Designing a minibinder for a bacterial MaoC family dehydratase

A lone glutamate stands out in the binding site of this bacterial MaoC family dehydratase, on a helix that also presents leucine and methionine. Nearby, a strand offers its backbone for hydrogen bonding.

The target sequence: MKESFNFLRRQAEDTYIECYGVDFEDFEVGQVFEHRPGRTFEEGDCHKHALQSLDLTPHLVDRNYARAVRGEKMQVAETYLLSMMAMTTKTFGKVVANLSLTDVVLQPVYAEDTILLESEILGKRESASRPDQGILHVRTRAHNQHGDEVCRFERKFLVYRKGHGPYRAAGY

The starting minibinder, 67 residues long: GLKFSLNFVDEATDEILEAEVQAEERYDPYGAASGLRYFFERSFPDYDVDVRVEPKALIKVRLRLKQ

The two are predicted to dock like this:
Amino acid sequence: MKESFNFLRRQAEDTYIECYGVDFEDFEVGQVFEHRPGRTFEEGDCHKHALQSLDLTPHLVDRNYARAVRGEKMQVAETYLLSMMAMTTKTFGKVVANLSLTDVVLQPVYAEDTILLESEILGKRESASRPDQGILHVRTRAHNQHGDEVCRFERKFLVYRKGHGPYRAAGY
Amino acid sequence: GLKFSLNFVDEATDEILEAEVQAEERYDPYGAASGLRYFFERSFPDYDVDVRVEPKALIKVRLRLKQ
């Protein structure tokens, strides 16, 4: 199992660039990545999502309704919680394309909750049709500030192999 | 809560993915459908997204690879 992953690489004599994403070859089945930073959700996130997605379900957007009718804080929309995938991009930053999203389970998350994510490598395989890429199978879990699991999903996605992809040409 | 799996209709191709999502009583099924459409359009940009609400608040999602 790999001991460490580089945060920086040397770009030139006195210049360093941040490494963005792990190369396909460096993943191993059974690795667990604890993602940082965490994310605190606020009522403003709920309102922004409602405007953009047109999901105006009252307990997602009206704190008085949520408290008076449901006895709870405003809830973060479950469909918005899927945006937590973006919290994994420091690790899975060399993604080419998503291939599947399975075993999605989303529990209530409320305004003011803070979420931490972790991901486990469940499988990896070569792509016969895309020799510059491999396929990862990853399970991601999210826990709130109390340690409760509030989100779980699995993805299969394509990742560039070491030395491939548009990154150098794009200045990465 | 929300539970679903988005799977290829034919594992030999990447042309069509589908999911069935049961909306819970605390959700407006049309709101949930709108949120799913918003999410899938951005997460699977190579696909056209179709989201429909059927009887008993069943939400059907289909992604079709763009031409």
């Amino acid at each position: 199992m790999k001991e460490s992953f580089n945060f920086l690489r040397r770009q030139a004599e006195d210049t360093y660039i941040e490494c963005y994403g792990v190369d396909f070859e460096d993943f191993e089945v059974g690795q667990v990545f604890e993602h940082r930073p965490g994310r605190t959700f606020e009522e403003g996130d709920c309102h922004k999502h409602a405007l953009q997605s047109l999901d105006l379900t009252p307990h997602l957007v009206d704190r008085n309704y949520a408290r008076a009718v449901r006895g709870e804080k405003m809830q973060v929309a479950e469909t918005y919680l899927l945006s937590m995938m973006a919290m994994t991009t420091k690790t899975f930053g060399k993604v080419v394309a998503n291939l599947s999203l399975t075993d999605v389970v989303l529990q209530p998350v409320y305004a003011e909750d803070t979420i931490l994510l972790e991901s486990e490598i469940l499988g990896k395989r070569e792509s016969a049709s895309r020799p510059d890429q491999g396929i990862l199978h990853v399970r991601t879990r999210a826990h709130n500030q109390h340690g409760d699991e509030v989100c779980r999903f699995e993805r299969k996605f394509l990742v560039y192999r070491k030395g491939h992809g548009p990154y150098r040409a794009a200045g990465y | 809560g929300l539970k679903f799996s988005l799977n290829f209709v034919d594992e030999a191709t990447d042309e069509i993915l589908e999911a069935e999502v049961q909306a819970e009583e605390r959700y407006d099924p049309y709101g949930a459908a709108s949120g799913l459409r918003y999410f899938f359009e951005r997460s699977f940009p190579d696909y056209d997204v179709d989201v429909r609400v059927e009887p008993k608040a069943l939400i059907k999602v289909r992604l079709r690879l763009k031409q």

The binder's first strands pair with the target's backbone between L101 and L106, its helix lies against target T79, L82 and M85, and its loop residue Y27 hydrogen bonds to that glutamate, E78. All structures and binding outcomes here are computational estimates, and none has been measured. Each candidate is built on and compared with the reference, the best design so far.

What does K3R do in the binder's first strand, where the lysine rests against target V105?

Result: The model finds binding about as likely as before, so the reference stays. Arginine keeps the V105 contact and the positive charge, now close to target R152.

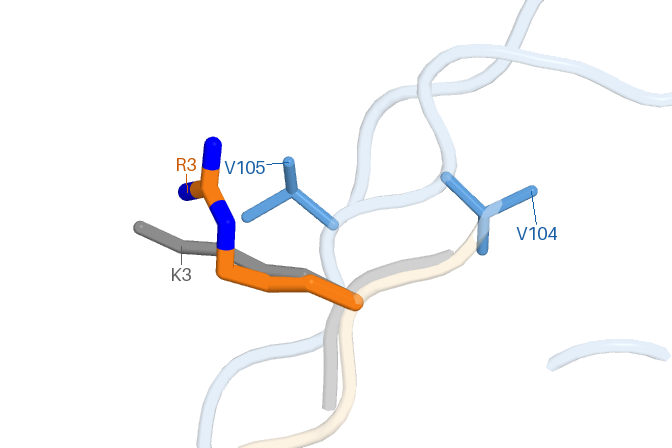
K3R beside target V104 and V105, with the old side chain in gray, the new one in orange and target residues in blue. Each close-up shows one of several predicted models, with close polar atoms joined by dashes; the description keeps to bonds found in a majority of the models.

How does F39M fare in the binder's helix, where the phenylalanine nestles among target L82, M85 and L101?

Result: This candidate is less likely to bind, by the model, and is dropped. It cannot be placed reliably on the target. Methionine is also hydrophobic, so the patch probably favors the ring's bulk and rigidity.

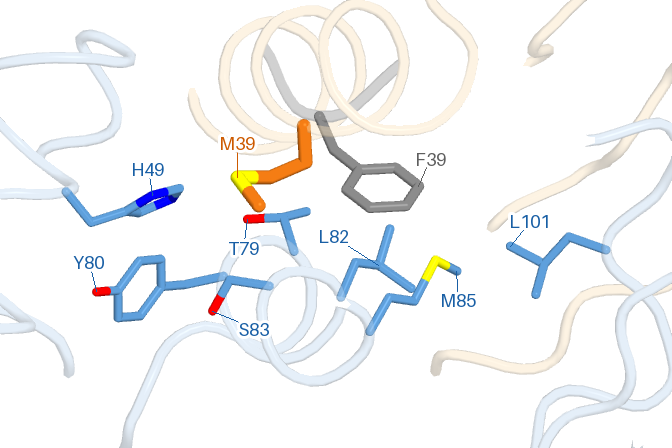
F39M among target residues including L82, M85 and L101.

What about R26D with Y27R? In this binder loop, R26 lies against the similarly charged target R70, while Y27 hydrogen bonds to target E78.

Result: Predicted binding is essentially unchanged, and neither mutation is kept. D26 forms a salt bridge with target R70, and R27 forms bridges to target D55 and E78 and a hydrogen bond to T57. The cost of pulling these charges out of water may cancel their attraction.

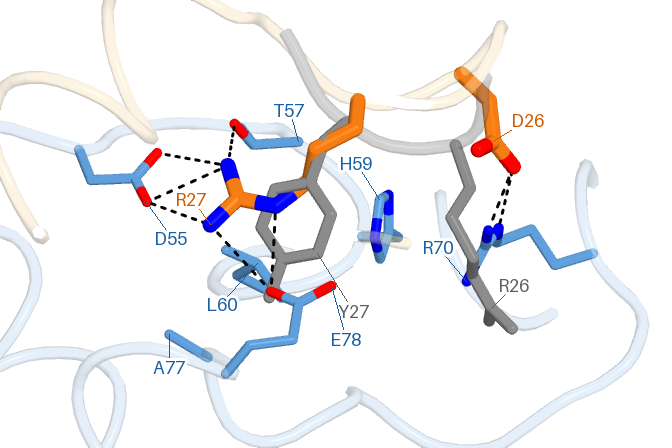
R26D and Y27R with target D55, T57, R70 and E78.

Does A32L matter, at a helix position where alanine only grazes target D55 and T79?

Result: By the model, the candidate is more likely to bind, and it becomes the reference. Leucine's own contact is just as faint, so it does not explain the gain. The effect may be indirect, as binder Y27 gains a hydrogen bond to target Q75, and the backbone of binder D28 bonds to target T57.

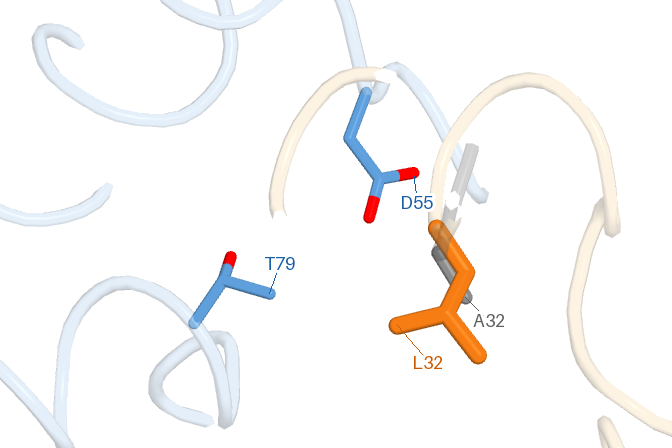
A32L near target D55 and T79.

What happens with F4N and G35E together? Binder F4 sits against target L82, L101 and V104 and pairs with the V104 backbone, while G35, in the helix, skims target S53 and T79.

Result: The model rates binding less likely, and the pair is discarded. N4 has no stable contact, and E35 hydrogen bonds to target T79 but presses on the negatively charged D55. The binder shifts, losing contacts with target D103, V105 and L106. Either mutation could be responsible.

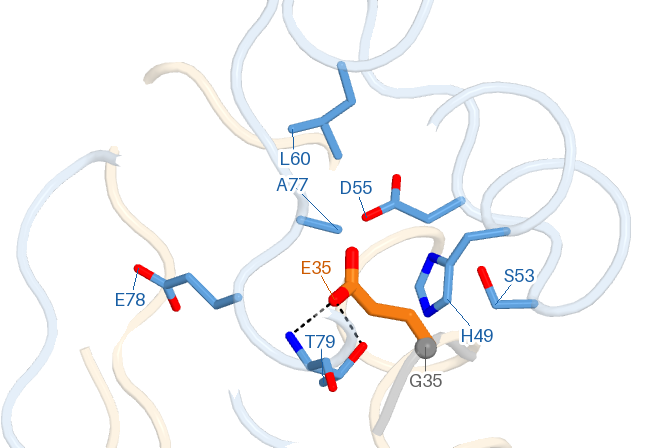
G35E with target S53, D55, E78 and T79.

How do F4Y and R26W compare with the reference? F4 occupies the target's L82, L101 and V104 patch, and R26 leans on target H59 and R70.

Result: They make binding less likely in the model and are not kept. Y4 loses target L82, while W26 still touches H59 and R70. Binder Y27 trades target Q75 and E78 for D55 and T57, so both strand and loop are disturbed.

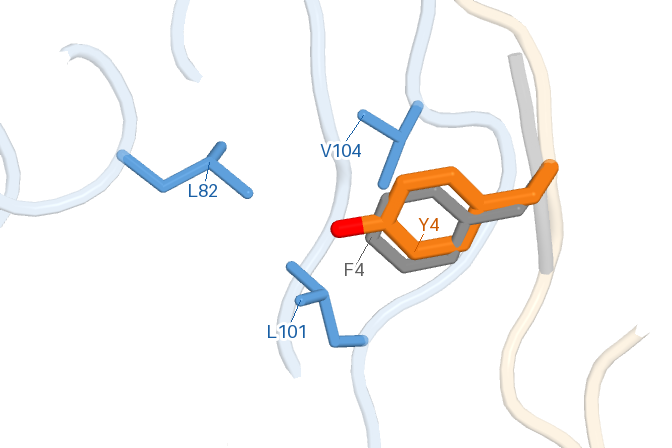
F4Y, from the paired candidate, with target L82, L101 and V104.

And what does F4Y do alone, altering only the ring that meets target L82, L101 and V104?

Result: This candidate too is predicted to be less likely to bind, leaving the reference in place. Tyrosine retains the backbone pairing but again loses L82, and binder Y27 lets go of target Q75. A hydroxyl seems to suit this nonpolar patch poorly, which could also account for the previous result.

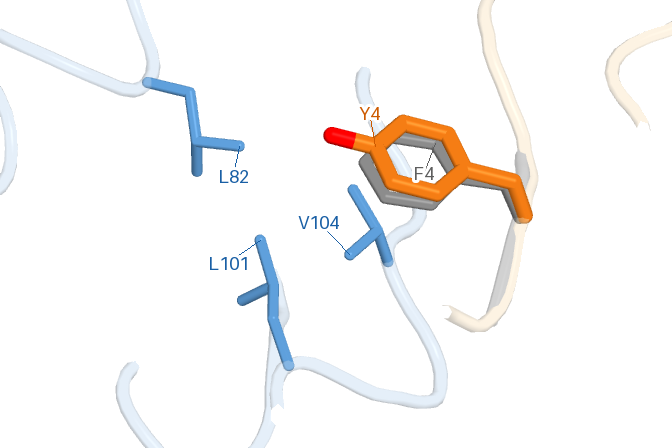
F4Y alone against target L82, L101 and V104.

What follows from K3M with L36K? The strand's K3 touches target V105, and the helix's L36 touches target T79.

Result: Binding becomes far less likely, by the model, and both are dropped. No dependable bound structure emerges. A charge on the helix's contact face is a plausible cause, though the pair does not isolate it.

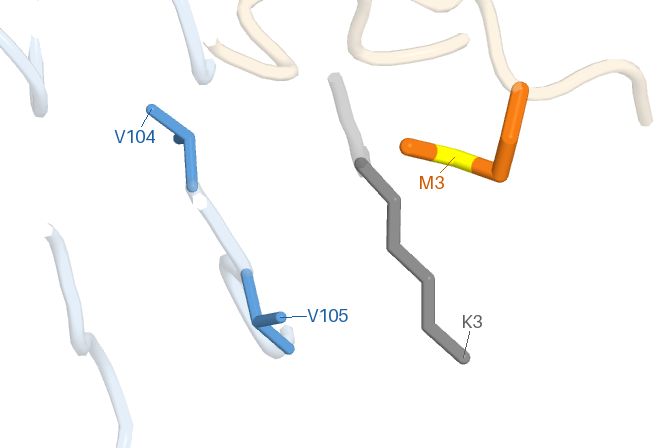
K3M near target V104 and V105, with the variant laid onto the earlier design's pose.

Where do L6F and F39A leave the design? Binder L6 meets target L101 through both backbone and side chain, and F39 covers target L82, M85 and L101.

Result: The model judges this candidate much less likely to bind and cannot position it with confidence, so the reference stands. Losing the ring at 39 would fit the F39M result, but crowding at position 6 may contribute.

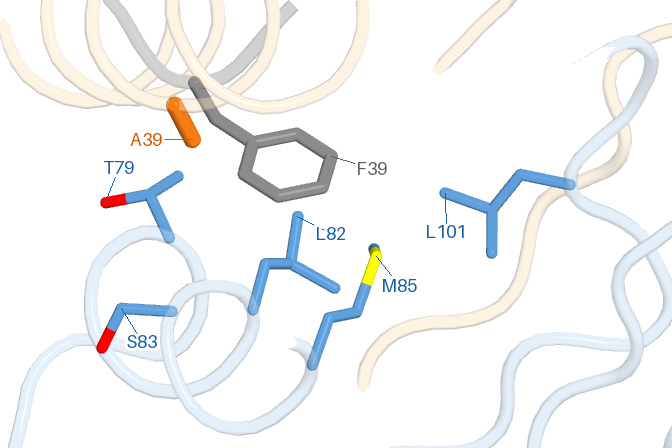
F39A facing target L82, M85 and L101.

What is the effect of G35P, where the helix glycine lightly brushes target S53 and T79?

Result: The modelled likelihood of binding falls sharply, and glycine stays. Proline presses on target D55 and T79, while binder L6, R26 and D28 lose contacts with target L101, H59 and T57, respectively. With added bulk and no amide hydrogen, proline probably distorts the helix or its seating.

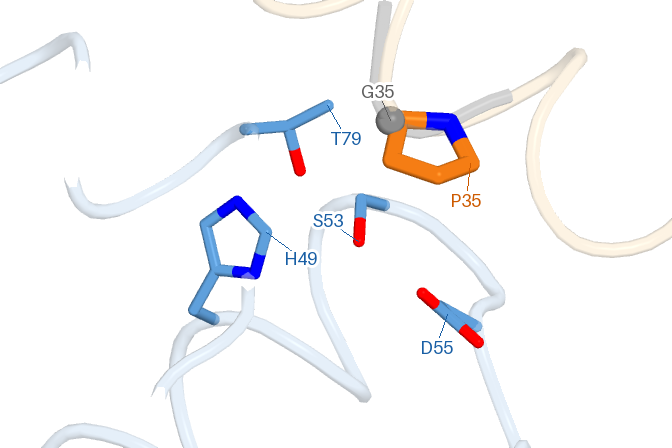
G35P with target H49, S53, D55 and T79.

Does F8M change anything in the second strand, where phenylalanine lies on target L99?

Result: The candidate is about as likely to bind, by the model, and is not adopted. Methionine makes no lasting target contact, which suggests that this ring contributes little.

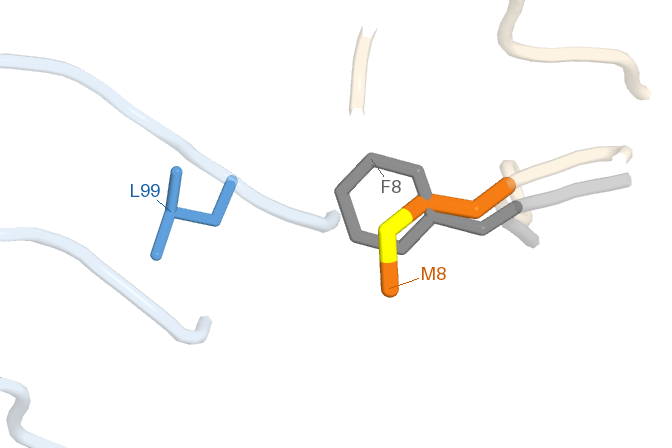
F8M next to target L99.

What comes of pairing L36N with F44S? Binder L36 rests on target T79, and F44, in the loop after the helix, lies against target N98.

Result: By the model, this candidate is far less likely to bind, so it is set aside. Its position on the target is uncertain. Swapping two hydrophobic side chains for polar ones may weaken the interface or the binder's own fold, and their separate effects are unknown.

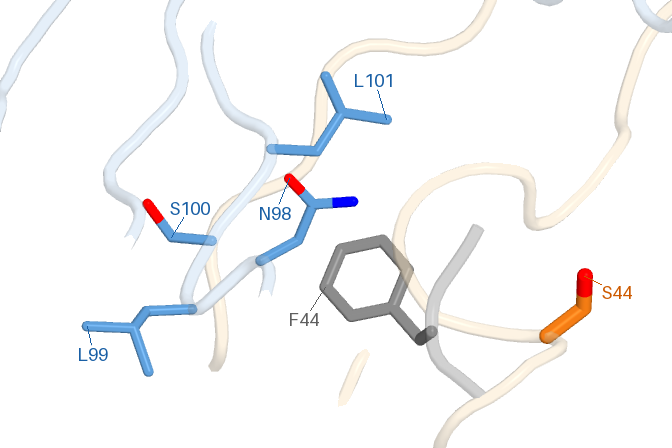
F44S near target N98, L99, S100 and L101, with the variant laid onto the earlier design's pose.

How about D14Y, in a binder loop where aspartate only just reaches target R130?

Result: Binding is more likely, according to the model, making this the new reference. Y14 and binder L17 settle against target L99 as binder F8 leaves it. Binder N7 also meets target T102, and binder E11 forms a salt bridge with target R125. The broader contact surface is a likely reason.

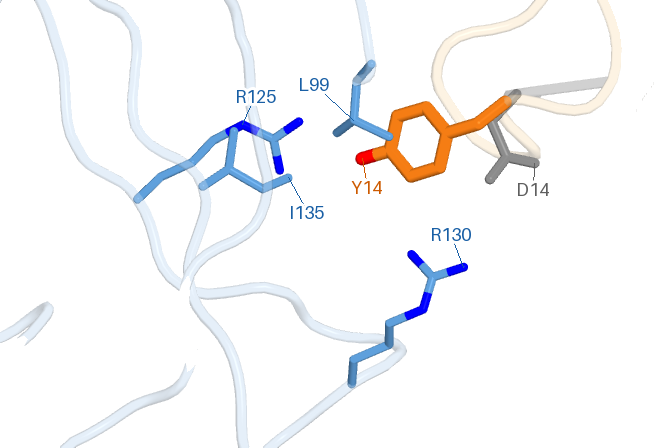
D14Y with target L99, R125, R130 and I135.

What do L2M and S43F do together? Binder L2 touches target E78 and L106 and pairs with the L106 backbone, while S43, at the helix's end, hydrogen bonds through its backbone to target N98.

Result: The model finds the pair more likely to bind, and both join the reference. M2 preserves leucine's contacts. F43 keeps the N98 bond and adds packing against target S83, M85 and A86. That nonpolar coverage is an appealing explanation, although neither mutation is tested alone.

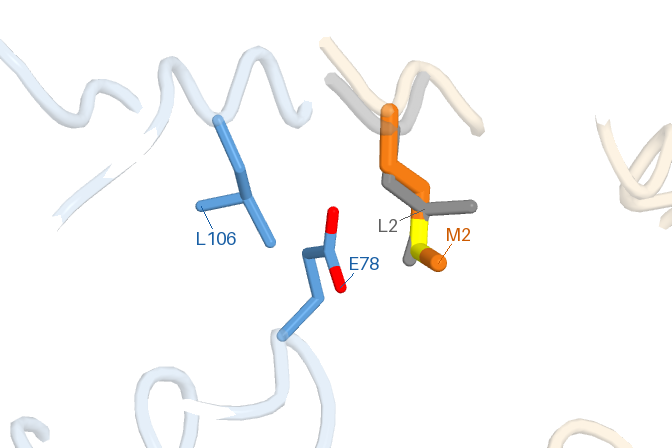
L2M beside target E78 and L106.

How does K3R behave on this updated reference, whose lysine still sits against target V105?

Result: Once again the model sees little difference, and lysine remains. Arginine holds on to V105 and approaches the positive target R152. The two basic side chains appear interchangeable here.

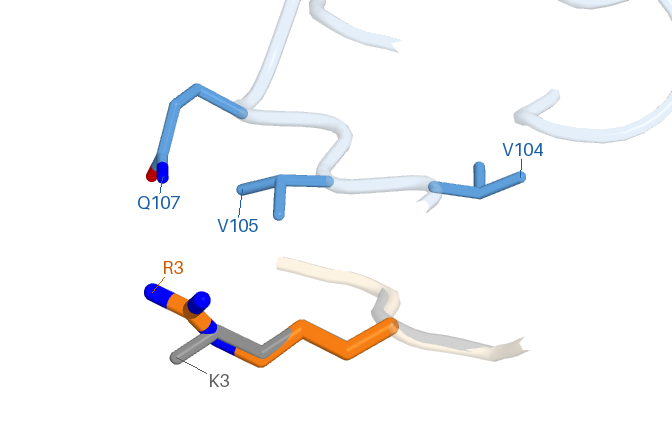
K3R with target V104, V105 and Q107.

What about M2V with D28S? In the binder's first strand, M2 contacts target E78 and L106, while the backbone of loop residue D28 hydrogen bonds to target T57.

Result: The predicted chance of binding drops steeply, and neither is carried forward. Both positions keep their backbone bonds, but the shorter valine no longer packs against L106. Binder L17 and Y27 also lose target L99 and Q75, respectively. Position 2 may need the reach of leucine or methionine, or aspartate may help shape the loop.

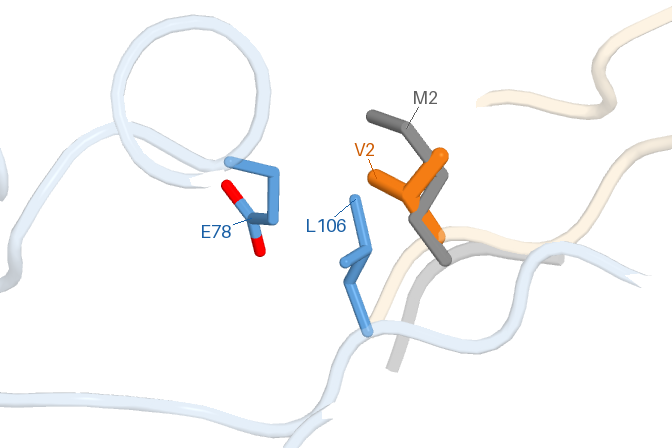
M2V beside target E78 and L106.

How do R26G and D46Q fare, in separate binder loops? R26 lies against target H59 and R70, and D46 has only glancing contact with target V96 and A97.

Result: This candidate is more likely to bind, by the model, and takes over as the reference. G26 merely skims target T57 and H59, while Q46 settles on target A97. Binder G1 gains a backbone bond to target E78, and binder Y27 meets target T57. Relief of repulsion from R70 may help, but earlier pairs also remove R26 without a gain, so glycine's flexibility or Q46 could matter more.

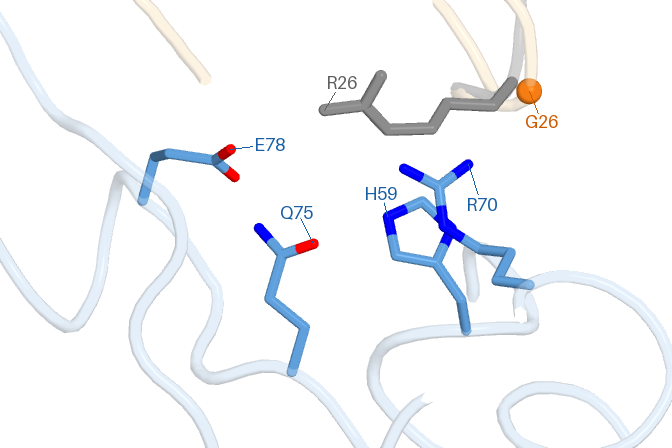
R26G with target H59, R70, Q75 and E78.

What happens with L6S and F40K? Binder L6, in the second strand, both pairs with and rests on target L101, which the helix's F40 only just reaches.

Result: The model makes binding much less likely, and the reference is retained. Neither new residue holds a consistent target contact. Binder Y27 loses target T57 and E78, and binder D28 nears the like-charged target D55, although binder M2 and E11 gain bonds to target E78 and K156, respectively. Stripping nonpolar cover from L101 is a likely cause, with either mutation a possible contributor.

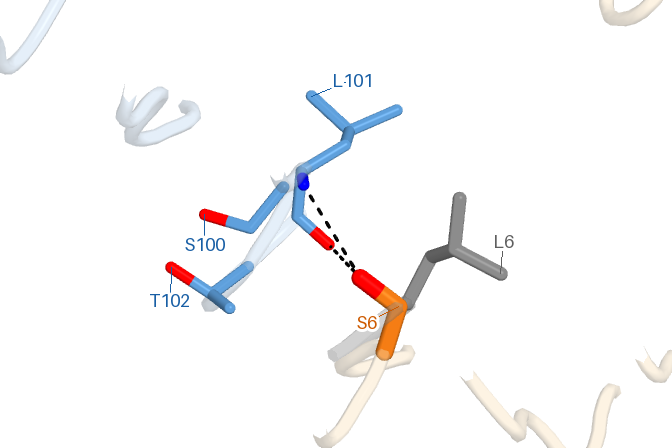
L6S beside target S100, L101 and T102.

The best design overall carries L2M, D14Y, R26G, A32L, S43F and D46Q. By the model it is far more likely to bind than the start, and its interface is confidently predicted.

Its sequence: GMKFSLNFVDEATYEILEAEVQAEEGYDPYGLASGLRYFFERFFPQYDVDVRVEPKALIKVRLRLKQ

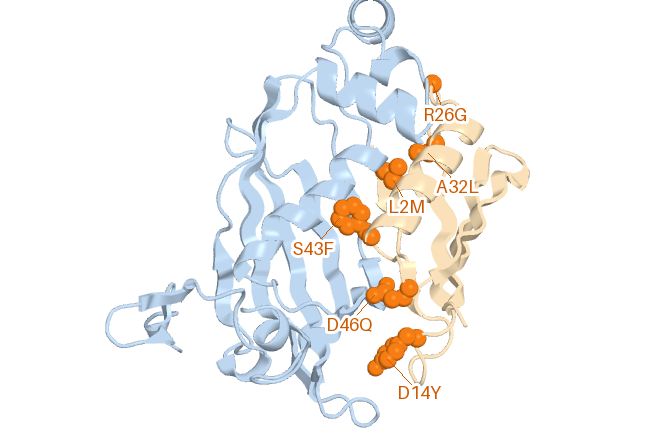
The final complex, with the target in pale blue, the binder in pale orange and side chains that differ from the start as orange spheres.

For this target, the predictions favor backbone pairing from binder positions 2, 4 and 6 to target L106, V104 and L101, supported by hydrophobic side chains: methionine or leucine at 2, phenylalanine at 4 and leucine at 6. On the binder's helix they favor leucine at 32, glycine at 35 and phenylalanine at 39, over target L82, M85 and L101. Binder Y14 extends the interface to target L99, while binder Y27 engages target E78. Leucine at 36, phenylalanine at 43, glycine at 26 and glutamine at 46 also look favorable, though, as at 2 and 6, the evidence comes from paired mutations.

The predictions discourage a hydroxyl on the ring at binder position 4, loss of the ring at 39 and proline at 35. Less certainly, they argue against a short side chain at 2 and polar or charged ones at 6, 35, 36, 40 and 44. Positions 3 and 8 tolerate conservative swaps, and extra salt bridges from positions 26 and 27 bring no predicted advantage.